# Side-chain replacements in a minibinder designed against PtsN

The starting design was an 81-residue helical minibinder that laid its first helix across PtsN, the PTS IIA-like nitrogen regulatory protein of Gammaproteobacteria. All structures and binding effects here are model predictions, and experiments might show something different.

Target sequence: MIIENILTPGRTLCDVQGASKKKILEIVAEIISEHVPAINTKDLFNKLISRERLGTTGLGKGIALPHCRSSACQHPTGLLIKLSEPVDFDSVDKQPVDLVFALIVPEENTQEHLNILQAVAERFQSEVLLSQMRAAETSEALYNIICPPA

Starting binder: SDGVTDEEFYQMAHFVMAIAILDAVLNSILAAGEPDLRLIARLRAVADHFERLLREHPQYLPPETARRYERFKRRSRDVLN

This is the structural model for those sequences.
């Protein structure tokens, strides 16, 4: 329910190629700004990098949850990408990352946005979900797994 | 603006993300039957961080995060001694 409100088919991508954490955060910024033109790509990338410098957003189990606030963001905005090859994210369990869920939120309603972050992070603790997403071969399949039809 | 700095938001976000994994980490320790000192140290660091955030920023933490932390404390009492 929460993820369905912040993710769209167009912001769910399979087989994304990136060789480094920095490149992945750059790709995230590019895709989000394409879908939300009010958000400037360079500004978003800088905010994601600045957040990451405070400590890894690698959650463990091959998942990263990069996030930041943006004054240009009007609604919580998610992006799910599955990487073609795992990438080092300095994760807490030292496992390289193949699933990235980016979350960009407005600079208001802190409690609401932290609740979204909690729900997303917890959703990715499901081993069944992770196995299904890792088996997905298309962006459409990936989206239908994370946001199943009613 | 809601008066929350980026630093304050990201400190709270770090804790929220850590709470999301606490049950899985505890389950791993309990299933193994032997203490994994590195995992136990991570659990203690999360608990200390949460208690500090509760003291400093109680109005911004989601009720669900607080509920999950209280459940974690109940489940982990003997492990975290």
């Amino acid at each position: 329910m929460i993820i369905e409100n912040i993710l769209t088919p167009g912001r769910t991508l399979c087989d994304v190629q990136g060789a480094s954490k920095k490149k992945i955060l750059e790709i995230v910024a590019e895709i989000i700004s394409e879908h939300v033109p009010a958000i400037n790509t360079k500004d978003l990338f800088n905010k994601l990098i600045s957040r990451e410098r405070l400590g890894t957003t690698g959650l463990g189990k091959g998942i990263a949850l990069p996030h930041c606030r943006s004054s240009a963001c009007q609604h919580p905005t998610g992006l799910l990408i599955k990487l073609s090859e795992p990438v080092d994210f300095d994760s807490v369990d030292k496992q390289p990352v193949d699933l990235v869920f980016a979350l960009i939120v407005p600079e208001e309603n802190t409690q609401e946005h932290l609740n979204i972050l909690q729900a997303v992070a917890e959703r990715f603790q499901s081993e069944v979900l992770l196995s299904q997403m890792r088996a997905a071969e298309t962006s459409e399949a990936l989206y239908n797994i994370i946001c199943p039809p009613a | 603006s809601d008066g929350v700095t980026d630093e304050e938001f990201y400190q709270m976000a770090h804790f929220v993300m850590a709470i999301a994994i606490l049950d899985a980490v505890l389950n791993s320790i309990l299933a193994a039957g032997e203490p994994d000192l590195r995992l136990i140290a991570r659990l203690r660091a999360v608990a200390d961080h949460f208690e500090r955030l509760l003291r400093e920023h109680p109005q911004y933490l989601p009720p669900e995060t607080a509920r999950r932390y209280e459940r974690f404390k109940r489940r982990s009492r003997d492990v975290l001694n």

On binder helix 1, F9 rested among target R69, T110, H113 and L114, while Y10 lay against target R51, L54, H67 and C68. Farther along, M17, A20 and I21 covered a surface that included target L59, L65, L117 and A121. The binder's D2 and D6 formed salt bridges with target R69, and helix 3 reached target Q118 and E122.

Each variant was made from the best design so far, called the template, and compared with it. Replacements were carried forward only when the variant ranked higher.

## 1. D2L/Y10Q

The predicted affinity of the D2L/Y10Q variant, set against the template, came out behind. In the binder's N-terminal loop, leucine gave up the aspartate's salt bridge to target R69 and its hydrogen bonds to target T110. Glutamine at position 10 still met target R51 and L54, but lost H67, C68 and the hydrogen bond to the R69 backbone. Either replacement could have been responsible.

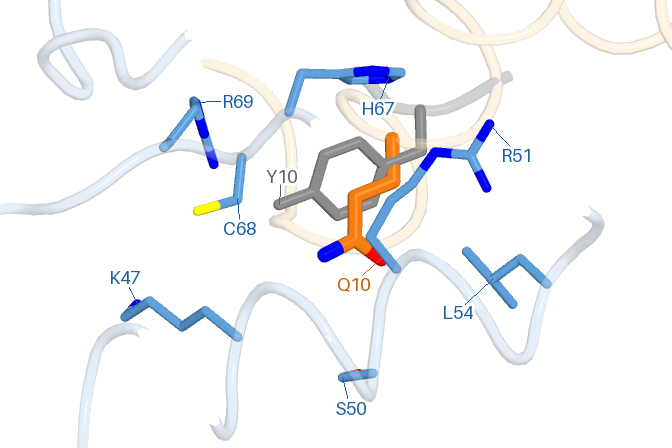
Y10Q near target R51, L54, H67 and C68, with the old side chain in gray, the new one in orange and target residues in blue. Dashes in these pictures mark polar contacts in a single prediction; the text goes by what most predictions agree on, which may be fewer bonds.

## 2. F9S/Y10W

F9S/Y10W, applied to this binder, yielded a much looser predicted binder of PtsN. Serine kept only target R69 from the phenylalanine's surroundings, and tryptophan, despite its size, reached only target R51 and L54. New contacts from binder H14 to target R51 and G55 did not compensate. A larger ring at one position apparently could not make up for a missing ring next door.

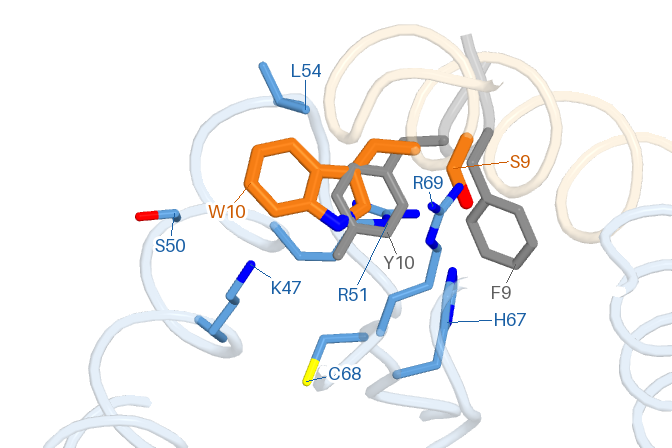
Y10W and F9S, shown with target R51, L54, H67, C68 and R69.

## 3. D2Q/L61Q

For D2Q/L61Q, the model expected binding to fall. The neutral Q2 had no lasting hold on target R69, E108 or T110. In the loop before binder helix 3, Q61 lost the backbone hydrogen bond to target Q111, and neighboring P62 left target N115. Both loops gave up contacts, so the cost could not be assigned to one.

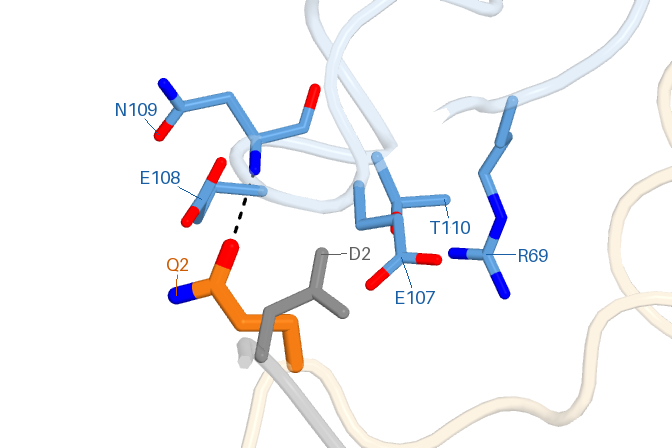
D2Q beside target R69 and the stretch from E107 to T110.

## 4. A20G

Set against the template, A20G came out far ahead in predicted affinity. The alanine on helix 1 had pressed against target A121 and E122, whereas glycine only grazed target Q118 and E122. Elsewhere, binder F9 reached target L117 and binder D6 gained a salt bridge to target K47, although some other contacts disappeared.

Glycine usually destabilizes a helix, but removing the methyl group may have let this one settle better against the target. A20G was carried forward.

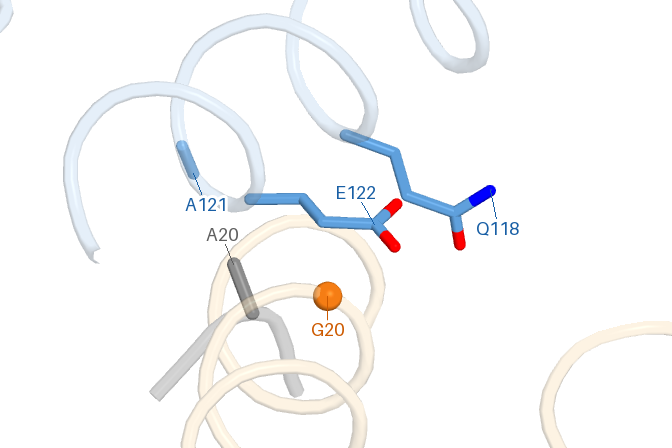
A20G facing target Q118, A121 and E122.

## 5. F9V/Y10I/A24G

F9V/Y10I/A24G gave a far looser binder in the prediction. The model could not place this variant reliably, so there were no new contacts to interpret. Both aromatic rings had become smaller, beta-branched side chains, and the alanine against target E122 and Q125 had become glycine. Poorer surface coverage and a less stable helix 1 were both plausible causes.

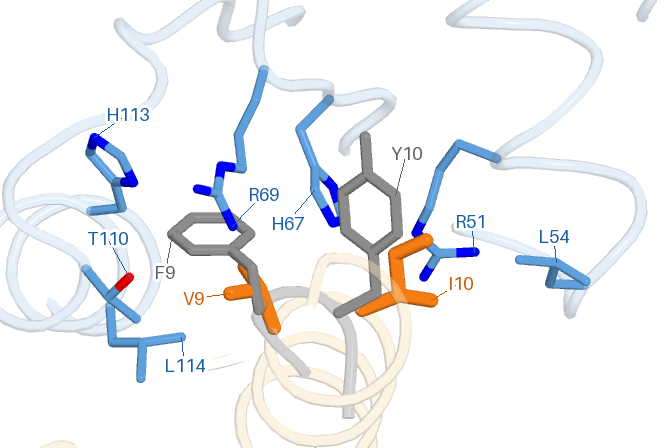
F9V and Y10I with target R51, L54, H67, R69, T110, H113 and L114.

## 6. I21L

With I21L, binding was expected to fall sharply. Isoleucine had touched both target L59 and Q125, but leucine retained only Q125. Binder M17 also traded target L117 and A121 for L59. Since the two isomers are similarly hydrophobic, the loss suggested that the position of the branch mattered to the fit of helix 1.

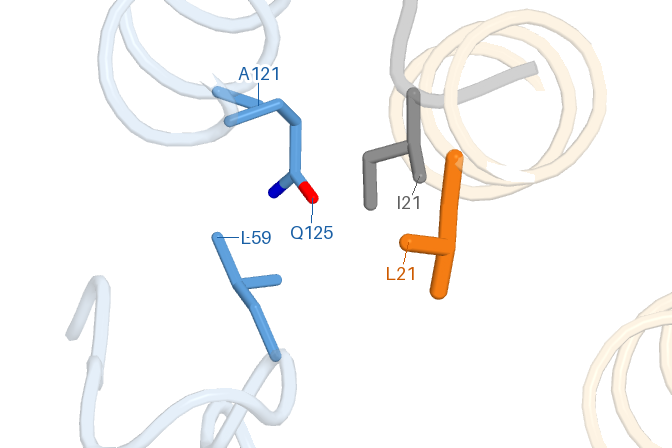
I21L among target L59, A121 and Q125.

## 7. H14D/M17I

The computed affinity of H14D/M17I came out ahead of the template's. Aspartate turned the histidine's hydrogen bond with target R51 into a salt bridge. One helical turn away, isoleucine kept the methionine's contacts with target L65, L117 and A121 while releasing H67. The new charge pair seemed the likelier source of the gain, though neither replacement was tested alone. Both joined the template.

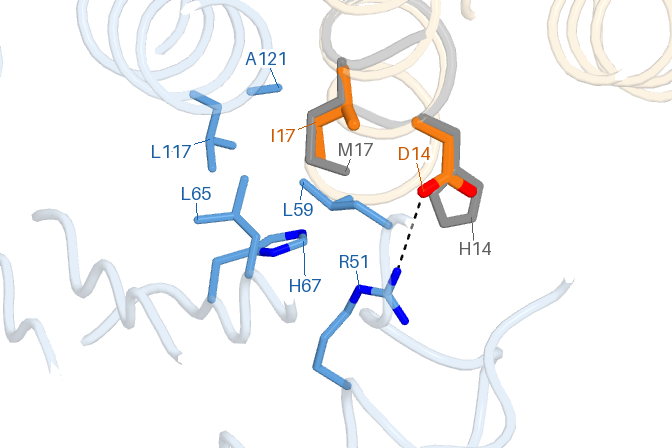
M17I and H14D with target R51, L65, H67, L117 and A121.

## 8. Y10F

Y10F yielded a binder predicted to be about equivalent to the template. Phenylalanine lay against target R51, L54, H67 and C68 just as tyrosine had. The ring therefore appeared to do the work at binder position 10, with little help from the hydroxyl. The template kept its tyrosine.

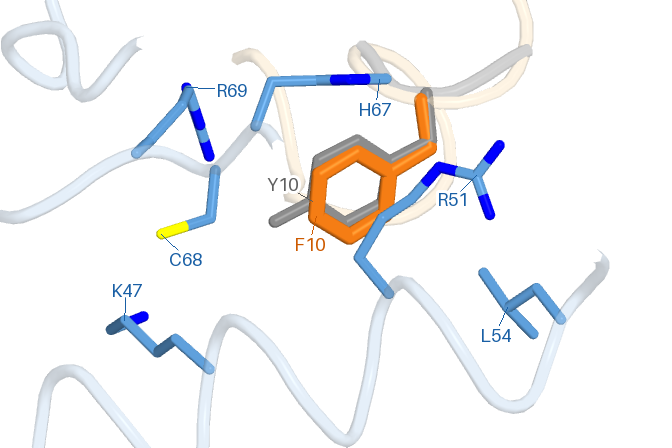
Y10F beside target R51, L54, H67 and C68.

## 9. D2N/V4W

For D2N/V4W, the model expected a large drop in binding. Asparagine lost the aspartate's links to target R69, E107, E108 and T110. Tryptophan preserved the backbone hydrogen bond to target R69 and added contact with T110 and L114, yet binder D6, I19 and A24 parted from target K47, Q118 and E122, respectively. The bulky ring in the loop may have disturbed the seating of helix 1.

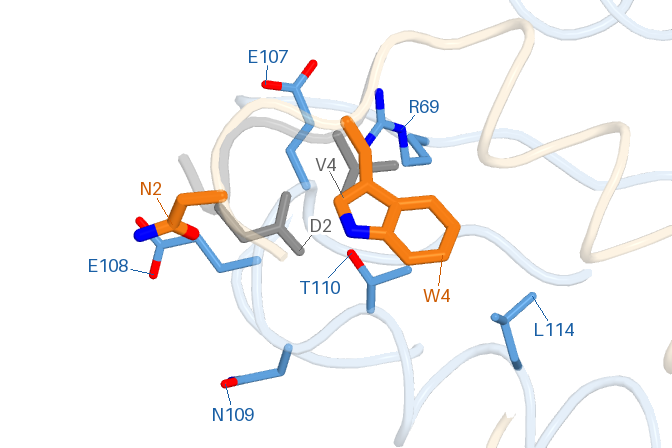
V4W and D2N near target R69, E107, E108, T110 and L114.

## 10. D6Y

The modelled affinity of D6Y came out even with the template's. Near the start of helix 1, aspartate had paired with target K47 and R69 but also sat close to the negative E107. Tyrosine instead leaned on target R69 and E107 and hydrogen-bonded to the latter. These contacts and the relief of repulsion may have balanced the lost salt bridges. D6 stayed.

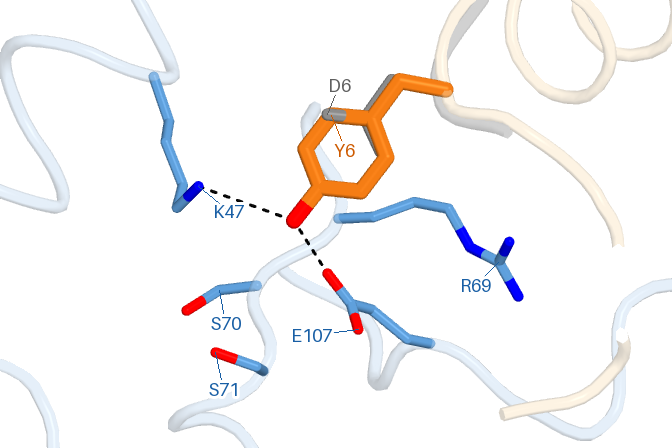
D6Y with target K47, R69 and E107.

## 11. F9N/D14Y

Applying F9N/D14Y produced a much weaker predicted binder, with a shifted pose. Asparagine left the phenylalanine's pocket for target E108 and N109, hydrogen-bonding to the latter. Tyrosine at position 14 met target L65 and H67, and the salt bridge to target R51 was gone. The new contacts were apparently a poor exchange for a buried ring and a charge pair.

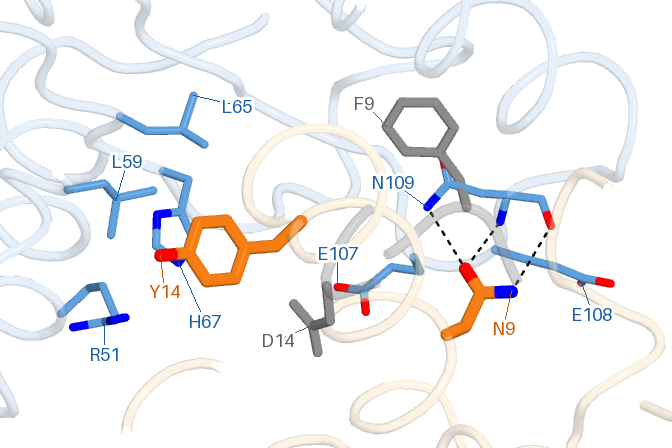
F9N and D14Y, with the old binder laid onto the new pose, near target R51, L65, H67, E108 and N109.

## 12. Y10F/I21V/A24L

The model expected Y10F/I21V/A24L to reduce binding greatly. F10 kept the tyrosine's partners, and L24 kept target E122 and Q125. The shorter V21, however, lost target L59 and only brushed Q125. Because Y10F alone had been neutral, suspicion fell on too little reach at position 21, too much bulk at position 24, or both.

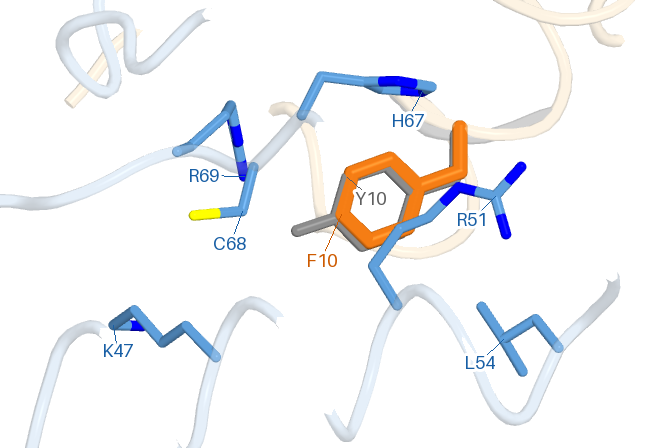
Y10F shown with target K47, R51, L54, H67, C68 and R69.

## 13. F9E

Against the template, the predicted affinity of F9E came out far behind. Glutamate made a salt bridge to target R69 and hydrogen bonds to T110 and H113, but abandoned target V105, L114 and L117. This single replacement suggested that hydrophobic filling mattered more here than polar bonding, probably in part because stripping water from a carboxylate is costly.

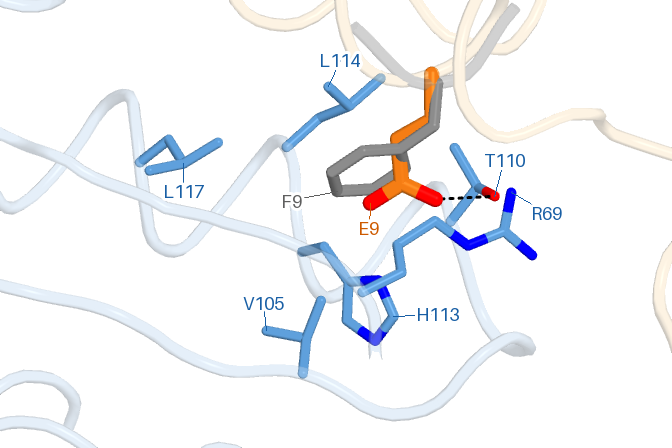
F9E among target R69, V105, T110, H113, L114 and L117.

## 14. Q11H/R42Y/E64D

Q11H/R42Y/E64D yielded a tighter binder in the model. On helix 2, Y42 kept a hydrogen bond to the backbone of target L59 and lost the one to Q125, while extending its contact from target K61 to G60 and D93. Position 11 had no lasting partner before or after, and D64 lost the glutamate's faint contact with target Q111 and N115.

The ring lying across the target's loops was the most evident explanation, although no variant isolated it. All three replacements were carried forward.

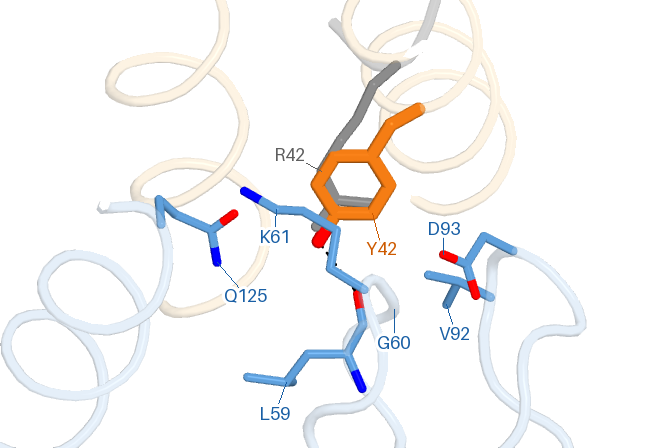
R42Y with target L59, G60, K61, D93 and Q125.

## 15. I17M/R68N

For I17M/R68N, the model expected binding to hold. Methionine kept target L65 and L117 and added L59, H67 and A121, while N68 on binder helix 3 lost the arginine's hydrogen bond to target Q118. The effects may have cancelled, or both may have been small. The template was unchanged.

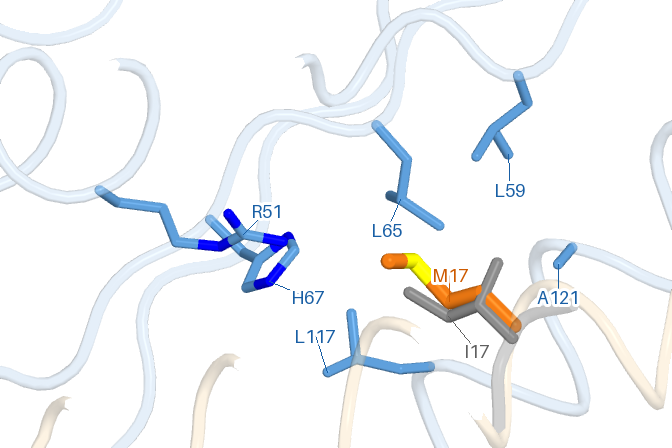
I17M near target L59, L65, H67, L117 and A121.

## 16. A13L/V16L

The A13L/V16L variant trailed the template in computed affinity. L13 made firmer contact with target H67, L114 and L117, which alanine had only skimmed. L16 stayed on target L114 and Q118 but lost the backbone hydrogen bond to Q118. Meanwhile, binder F9 left target V105 and binder M12 left target L114, suggesting that the added bulk on helix 1 displaced its neighbors.

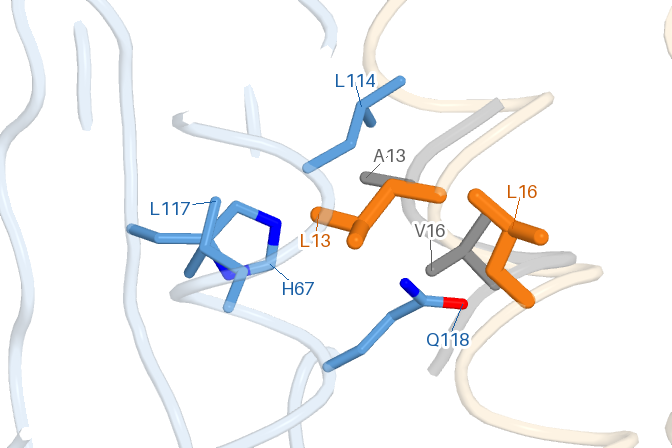
A13L and V16L facing target H67, L114, L117 and Q118.

## 17. D2N

D2N gave a binder predicted to match the template and was not retained. Asparagine lost the contacts with target R69, E108 and T110, while binder T5 gained a backbone hydrogen bond to target R69. The aspartate thus seemed dispensable despite its connections. That pointed toward V4W as the problem in variant 9, with the caveat that the template had since changed.

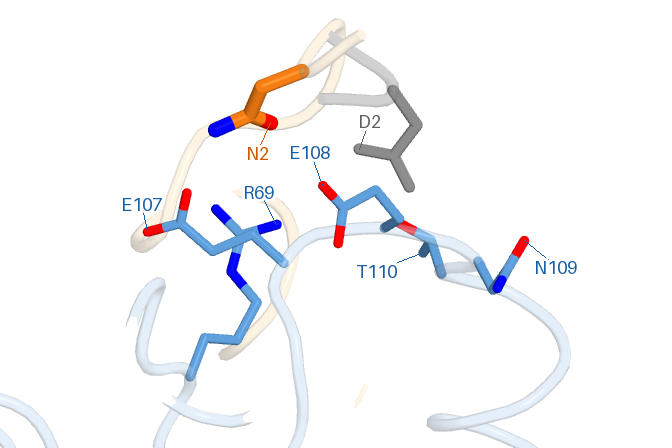
D2N beside target R69, E107, E108, N109 and T110.

## 18. D6Q/F9D/Y42N

With D6Q/F9D/Y42N, binding was expected to fall. Q6 lost its salt bridge to target R69. D9 formed one there and hydrogen-bonded to target T110, but left the hydrophobic part of the pocket unfilled. N42 retained only target K61. Losing both rings was a plausible cause, though the contacts did not explain why the penalty was milder than for F9E alone.

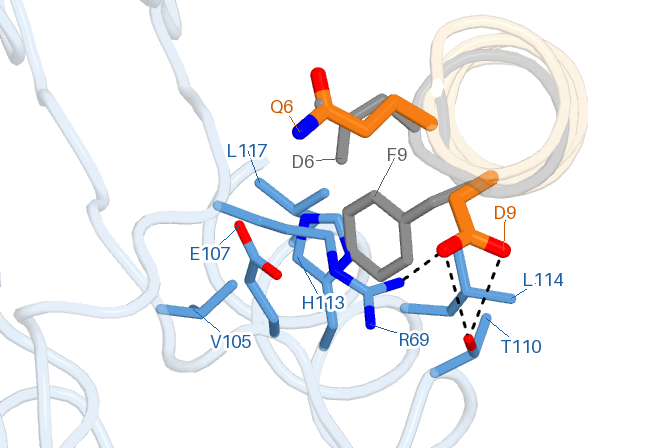
F9D and D6Q with target R69, V105, E107, T110, H113, L114 and L117.

## The resulting design and what PtsN favored

The best design was variant 14, which carried Q11H/H14D/M17I/A20G/R42Y/E64D and was predicted to bind far better than the start.

Final binder: SDGVTDEEFYHMADFVIAIGILDAVLNSILAAGEPDLRLIAYLRAVADHFERLLREHPQYLPPDTARRYERFKRRSRDVLN

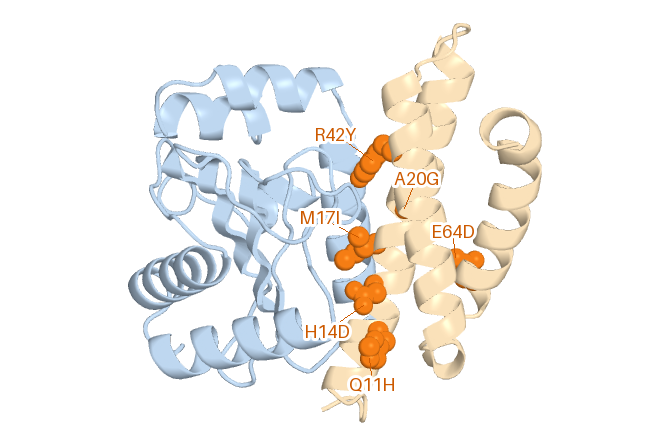
The whole final complex, with the target in pale blue, the binder in pale orange and side chains that differ from the start as orange spheres.

The predictions favored a closely seated helix 1 with aromatic rings at binder positions 9 and 10. F9 filled the pocket lined by target V105, L114 and L117, and every variant that replaced it ranked lower. Position 10 accepted either tyrosine or phenylalanine against target R51, L54, H67 and C68. Farther along, single replacements strongly favored glycine over alanine at binder position 20 and isoleucine over leucine at 21.

Grouped replacements gave less direct support to an aspartate at 14 paired with target R51, a hydrophobic isoleucine or methionine at 17, and a tyrosine at 42 against the target loop from L59 to K61. Binder positions 2 and 6 could each lose their charge, as asparagine and tyrosine respectively, with little predicted effect.

The predictions argued against polar or charged residues at binder position 9, even when they made new hydrogen bonds, and against reshaping I21. More tentatively, they disfavored extra bulk at positions 4, 13, 16 and 24, where variants with larger side chains lost contacts elsewhere along helix 1.